Designing a minibinder against bacterial GrpE

GrpE is the bacterial nucleotide exchange factor for the chaperone DnaK. The site considered here is a mostly helical surface that mixes hydrophobic side chains with acidic ones, and the binder is a 90-residue protein with three helices.

Target sequence: MVRGKNTQMTSGNEEDGGENDIELEYENSSVALKLKKLRDKLNECQKQKDEYLAGWQRTKADFINARKDNEKKRKEFEKMADASLFGDLLLIADGFEMAFKDDAWQKLDKTWQDGIKYLYNQFINVFKEHNLEPIKALGKKFNPEEHNAVGEVEVVDEKKDGIVVEELRKGYKLYDKVLRPAQVKVGRLQITN

Starting binder: RRRRRRRRRDDDDEDEDDEEEQELMEEYRMPILLKILERFSDGNNPASKLARKEFSRLREEGGDMDDPASMLEELLGMLWRYVKEKEKRR

Folding the sequences together gives this model.
Amino acid sequence: MVRGKNTQMTSGNEEDGGENDIELEYENSSVALKLKKLRDKLNECQKQKDEYLAGWQRTKADFINARKDNEKKRKEFEKMADASLFGDLLLIADGFEMAFKDDAWQKLDKTWQDGIKYLYNQFINVFKEHNLEPIKALGKKFNPEEHNAVGEVEVVDEKKDGIVVEELRKGYKLYDKVLRPAQVKVGRLQITN
Amino acid sequence: RRRRRRRRRDDDDEDEDDEEEQELMEEYRMPILLKILERFSDGNNPASKLARKEFSRLREEGGDMDDPASMLEELLGMLWRYVKEKEKRR
Repeated sequence: MVRGKNTQMTSGNEEDGGENDIELEYENSSVALKLKKLRDKLNECQKQKDEYLAGWQRTKADFINARKDNEKKRKEFEKMADASLFGDLLLIADGFEMAFKDDAWQKLDKTWQDGIKYLYNQFINVFKEHNLEPIKALGKKFNPEEHNAVGEVEVVDEKKDGIVVEELRKGYKLYDKVLRPAQVKVGRLQITN
Repeated sequence: RRRRRRRRRDDDDEDEDDEEEQELMEEYRMPILLKILERFSDGNNPASKLARKEFSRLREEGGDMDDPASMLEELLGMLWRYVKEKEKRR
């Protein structure tokens, strides 16, 4: 049975009577009834508090989990959106590269050449701003994770054996993941037998 | 890029989620594509001047001009046709 602590809840609300035996007996009976009522109210209040606390804790956990899941989904979405967009844009970049090799390009006056190269450079700069970087293939050792060998070139220099000697199409990495490997030709040392 | 309709599974809720995801994808891509178009137009050279002219024309005509990816492809196609026409006249 709790003693004294209940009076802290409503301090100053006293119903104790005088010291008259009859009046004190009635006041004691009235006090006992009020104490019972207050104890019952306290128990009910404690029940409600525990229910609200449990509900609040559940809602807080759900919010934390939902926020964590949303951030993970958003990051995955952004990576998919980048990969899809820049995958399509690489085809356009390839178009620029092929045009630079066309006979029509060689006959174009310098002002137009510089202008179209300016457009190409802006295109490539946006790639870099979005973590899309070209794979450096020429002069490197063939790496099947970054390069796709579509042929071999006979070489006489022993140092070029297994080295990328020709780049047919640029490869690119997005966030350090290979989005598209470079298409290359690899040196093969000519056998003198 | 007209996506094929996904097959149905249960209710239309999954179809609405796919359409919402597609809309978010386009909203994510739009600023990047617009940045490219703007930088194409920003140069002081004949190719940029042509790009500015075509971009303004496409915007004034409306319609599919709310799709910057298609505008970029069309502008590049026009640039390459222009280059090819100059070769024939040499």

The binder's first helix runs from target Phe77 past Leu85 to Phe123 and Leu119. Its second helix begins beside target Trp112, and its third follows the target from Ile92 to Leu108. All structures and binding outcomes here are computed predictions, and none has been measured.

The first mutant carries N44D, and its predicted affinity is essentially unaltered. This binder loop position makes no lasting contact with the target as either asparagine or aspartate, which may be why the added charge matters little. The starting design stays.

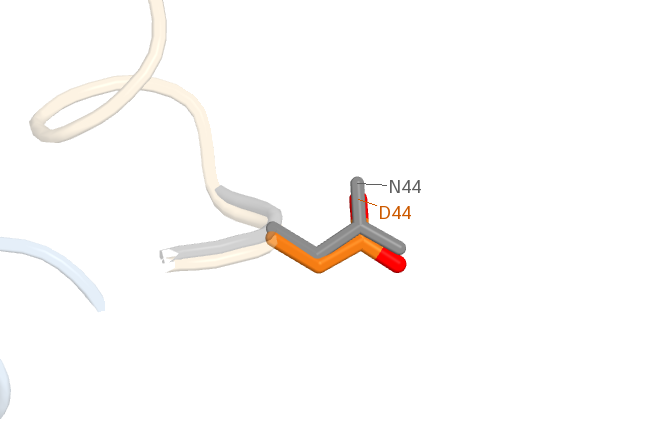
N44D, with the old side chain gray and the new one orange; target residues, blue in the close-ups, are too distant to appear here. In every panel, a dashed line is a polar contact in that particular model; the text counts only contacts that most of the models share.

With M25N and F40D, the binder is expected to fall far short of the starting design. In the first helix, Met25 rests against target Phe77 and Ala81, and Phe40 against target Leu119, Gln122 and Phe123. The mutant cannot be placed reliably on the target. Polar groups probably suit these greasy patches poorly, though either mutation could be responsible.

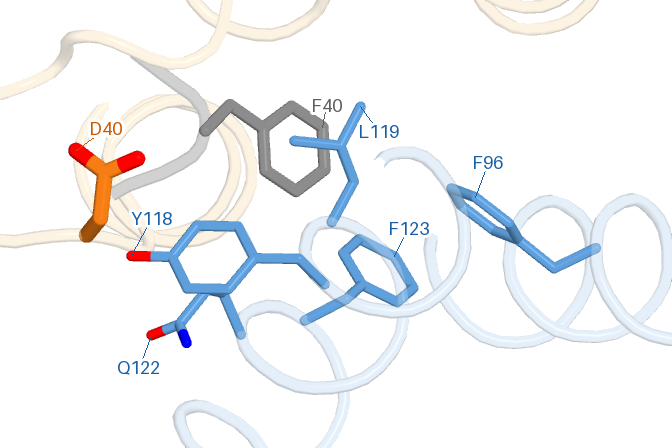
F40D laid onto the earlier pose, near target Phe96, Leu119 and Phe123.

Together, F40M and L50I seem inconsequential for predicted binding. Binder Met40 keeps target Leu119 and Phe123 and trades Gln122 for Phe96. In the second helix, Ile50 meets target Trp112 as leucine did, while binder Ala47 loses that ring. The pair is not kept.

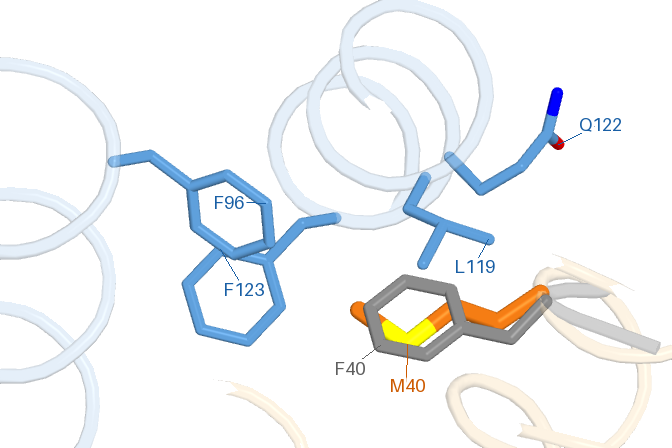
F40M among target Phe96, Leu119, Gln122 and Phe123.

Predicted affinity for L24A with F40A is severely compromised. Binder Leu24 normally touches target Phe77, and Phe40 covers target Leu119 and Phe123. With both cut to a methyl group, no dependable binding mode emerges. Lost hydrophobic surface is a likely cause, but the two positions cannot be separated.

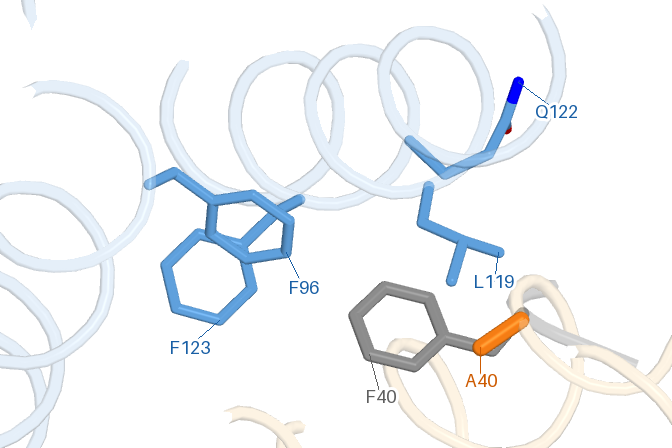
F40A laid onto the earlier pose, near target Phe96, Leu119 and Phe123.

With S48K included, the binder is predicted to underperform the starting design by a wide margin. Ser48, in the second helix, only grazes target Tyr118 and Leu119, and the lysine mutant has no convincing placement. There may be too little room here for a long, charged side chain.

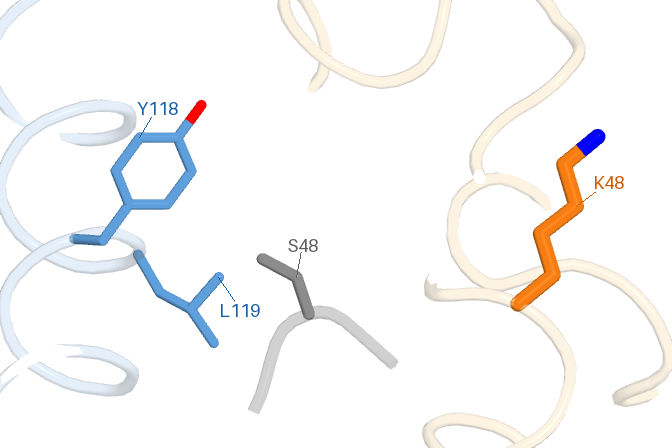
S48K laid onto the earlier pose, beside target Tyr118 and Leu119.

I36W appears strongly unfavorable to modelled binding. Ile36, in the first helix, sits against target Phe123 and Val126. Tryptophan keeps both and also reaches target Phe86, Leu89 and Phe127. The contacts alone do not explain the loss, although the bulky ring may strain the fit.

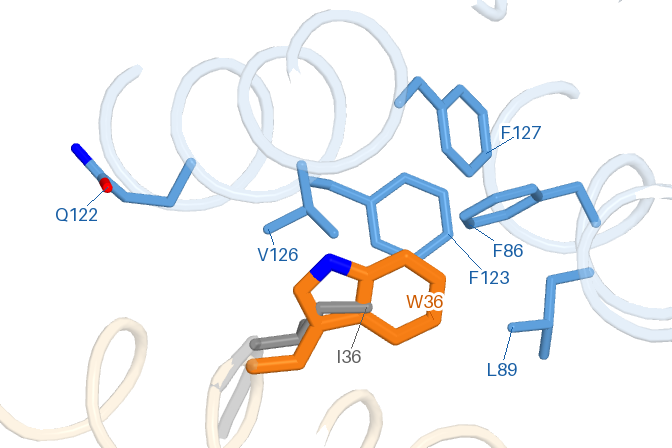
I36W among target Phe86, Leu89, Phe123, Val126 and Phe127.

For I36V with W80M, computed affinity drops sharply. Valine shortens the side chain facing target Phe123 and Val126, and methionine replaces the third-helix ring that covers target Ala99. The complex is no longer predicted with confidence, perhaps because one or both patches are underfilled.

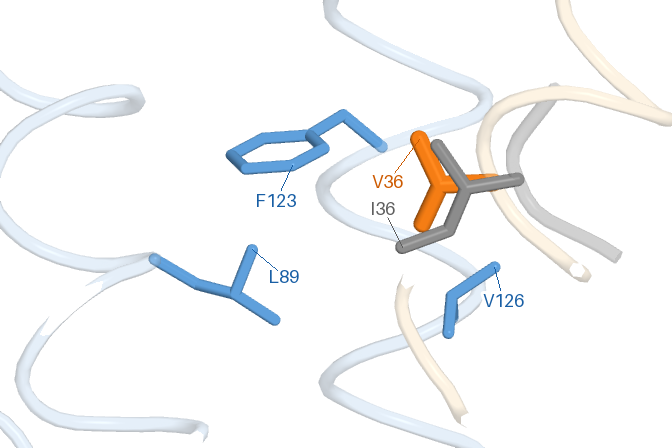
I36V beside target Leu89, Phe123 and Val126.

With F40M alone, the binder is predicted to outbind the starting design. Met40 retains target Leu119, Gln122 and Phe123 and adds Phe96, while binder Leu76 gains target Gly95. Methionine is hydrophobic but flexible, so it plausibly reaches where a rigid ring cannot. This becomes the best design so far, and F40M is carried forward.

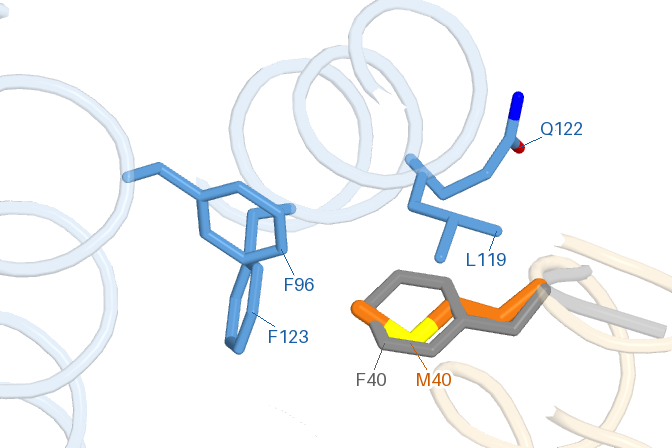
F40M with target Phe96, Leu119, Gln122 and Phe123.

Placed in this design, L24T seems unfavorable to predicted binding. Binder Leu24 lies against target Phe77, whereas the shorter, more polar threonine holds no stable contact. Binder Tyr28 also loses target Glu78. Gains elsewhere, including binder Ile32 against target Phe86, apparently do not compensate, and leucine stays.

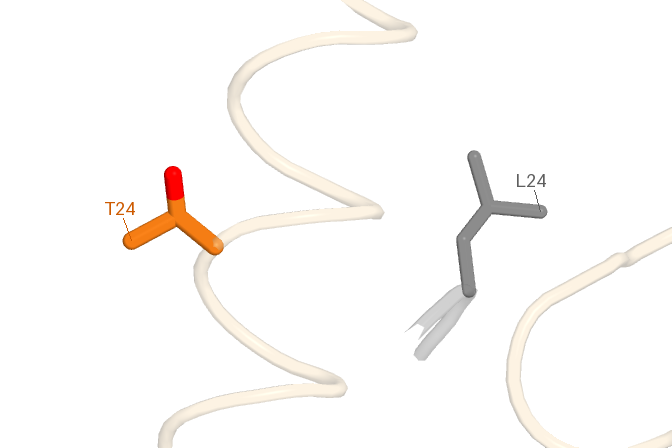
L24T, with the old binder laid onto the new pose and no target residue near enough to draw.

Predicted affinity for G43I is greatly reduced. Binder Gly43, in the loop after the first helix, just brushes target Tyr118, and the mutant finds no reliable position on the target. The loop may need glycine's small size or its unusual backbone freedom.

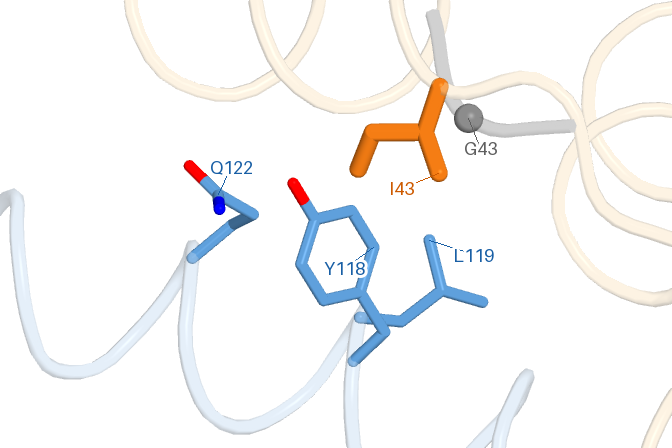
G43I near target Tyr118, Leu119 and Gln122.

Given V83Q and K86Q, the binder is expected to bind better than the best design so far. In the third helix, Val83 touches target Ala104 and Leu108. Gln83 instead lies against target Ala99, Ala104 and Trp105 and forms a hydrogen bond to the Ala99 backbone. Gln86 keeps lysine's contact with target Leu108. The new hydrogen bond is an attractive explanation, but neither mutation is tested alone. Both are carried forward with F40M.

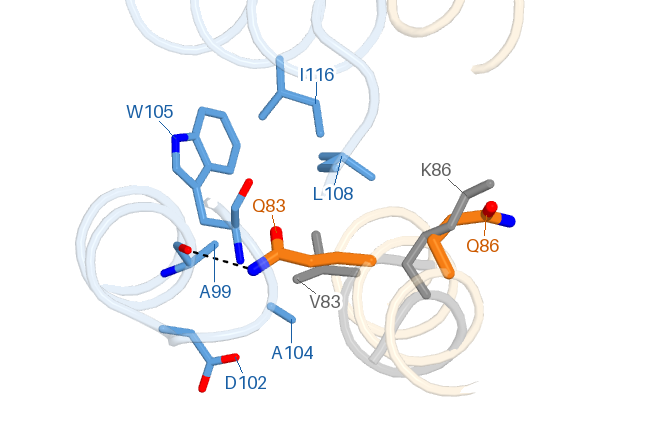
V83Q and K86Q with target Ala99, Ala104, Trp105 and Leu108.

L50I, added to this design, appears to weaken predicted binding and is dropped. Isoleucine engages target Trp112, which leucine now only skims, but binder Leu79 loses target Phe96 and Ile116. A side chain branched close to the backbone may disturb nearby packing, which could also explain why F40M shows no benefit when paired with L50I.

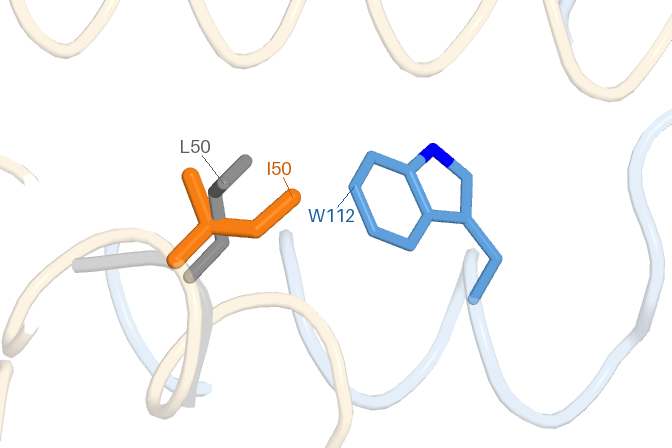
L50I beside target Trp112.

For L76M, computed affinity is about unchanged. Leu76, in the third helix, contacts target Ile92, Gly95 and Phe96, and methionine keeps the latter two. One hydrophobic side chain seems able to stand in for the other, and leucine is retained.

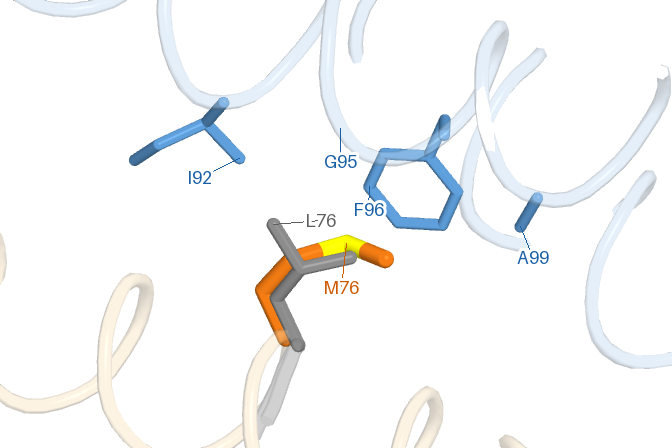
L76M near target Ile92, Gly95, Phe96 and Ala99.

A binder carrying K84F is predicted to trail the best design so far badly. Lys84, in the third helix, forms a salt bridge with target Asp102, while phenylalanine finds no steady partner. Binder Met40 also loses target Phe96 and Phe123, suggesting that the damage spreads beyond the broken charge pair.

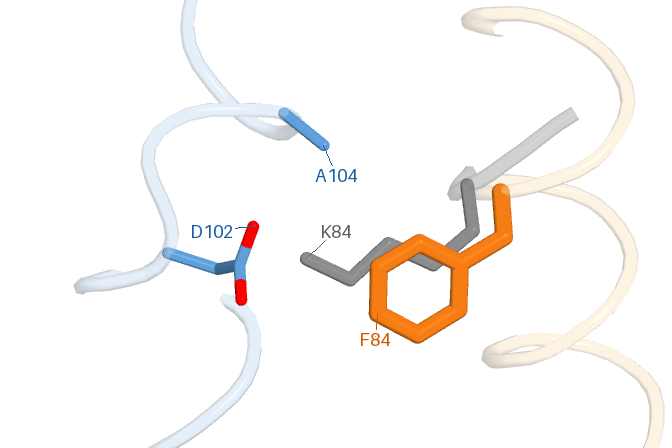
K84F near target Asp102 and Ala104.

S48T with Q83F seems highly unfavorable to modelled binding, and no trustworthy complex results. Threonine adds bulk where binder Ser48 approaches target Tyr118 and Leu119, and a phenylalanine side chain cannot make Gln83's hydrogen bond to target Ala99. Either change, or both, may account for the loss.

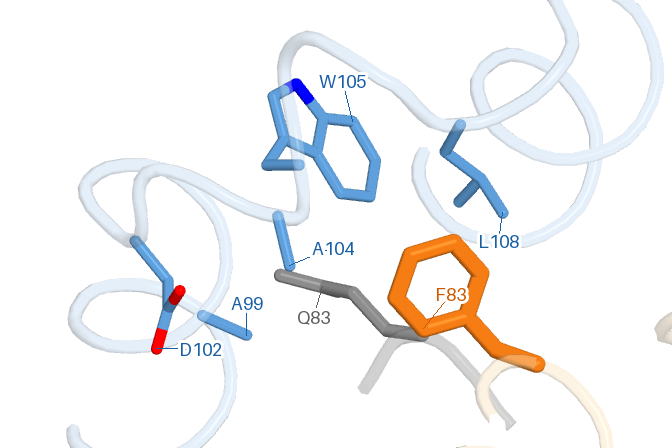
Q83F among target Ala99, Ala104, Trp105 and Leu108.

Predicted affinity for A69F is roughly unaltered. Ala69, in the third helix, scarcely reaches target Ile92, whereas phenylalanine contacts target Asp88, Leu89 and Ile92. Meanwhile binder Arg29 exchanges its salt bridge with target Asp88 for a hydrogen bond to target Ser84. The gains and the loss may cancel, and alanine stays.

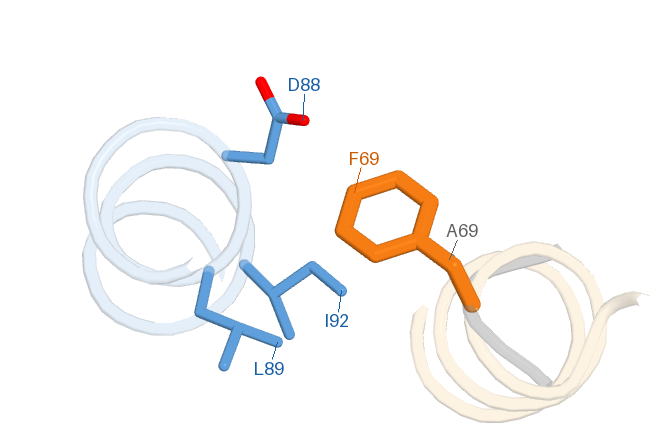
A69F beside target Asp88, Leu89 and Ile92.

With R90N, predicted binding closely tracks the best design so far. The binder's terminal Arg90 leans on target Lys107 and hydrogen bonds to its backbone, while asparagine makes only a glancing contact. These interactions at the chain's end appear to contribute little, and the mutation is not kept.

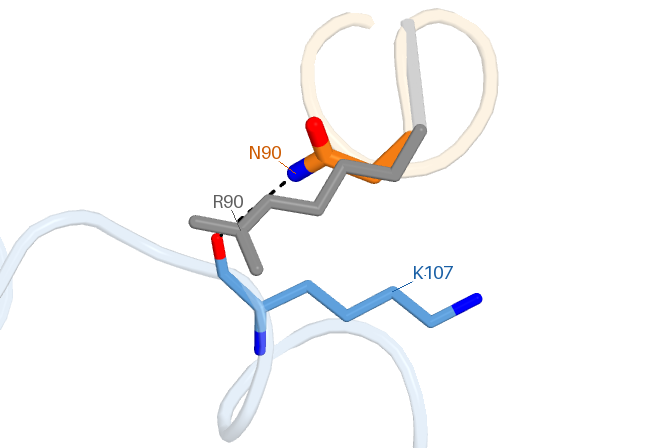
R90N beside target Lys107.

A47P with L76M seems to make little difference to computed binding, and neither is adopted. Pro47 keeps alanine's contacts with target Trp112, Gly115, Ile116 and Leu119, and Met76 again gives up target Ile92. Proline is probably tolerated because it sits in the first turn of the second helix, where its missing backbone hydrogen costs little.

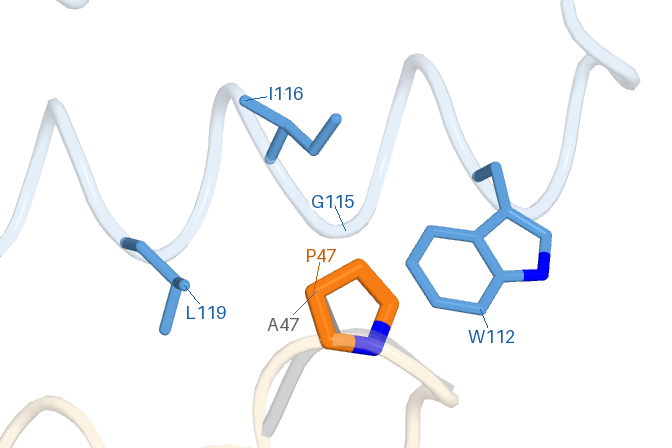
A47P with target Trp112, Gly115, Ile116 and Leu119.

The best design overall carries F40M, V83Q and K86Q. It is predicted to bind far better than the starting design, and its interface is modelled with confidence.

Final binder: RRRRRRRRRDDDDEDEDDEEEQELMEEYRMPILLKILERMSDGNNPASKLARKEFSRLREEGGDMDDPASMLEELLGMLWRYQKEQEKRR

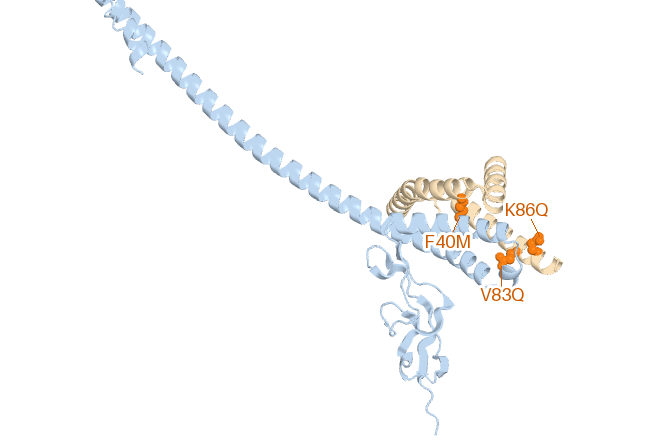
The final complex, with the target pale blue, the binder pale orange and the side chains changed by F40M, V83Q and K86Q as orange spheres.

Against this target, the predictions favor a hydrophobic face on the binder's first helix: leucine at 24 against target Phe77, isoleucine at 36 against target Phe123 and Val126, and flexible methionine at 40 reaching target Phe96, Leu119 and Phe123. On the third helix they favor leucine or methionine at 76, the glutamine pair at 83 and 86 with Gln83 bonding to the target backbone, and lysine at 84 opposite target Asp102. Between those helices, they favor keeping binder Gly43 and Ser48 small, with alanine or proline at 47 and leucine at 50. They argue against tryptophan at 36, threonine at 24 and loss of the salt bridge at 84, and, on the weaker evidence of paired mutations, against a tiny or charged side chain at 40.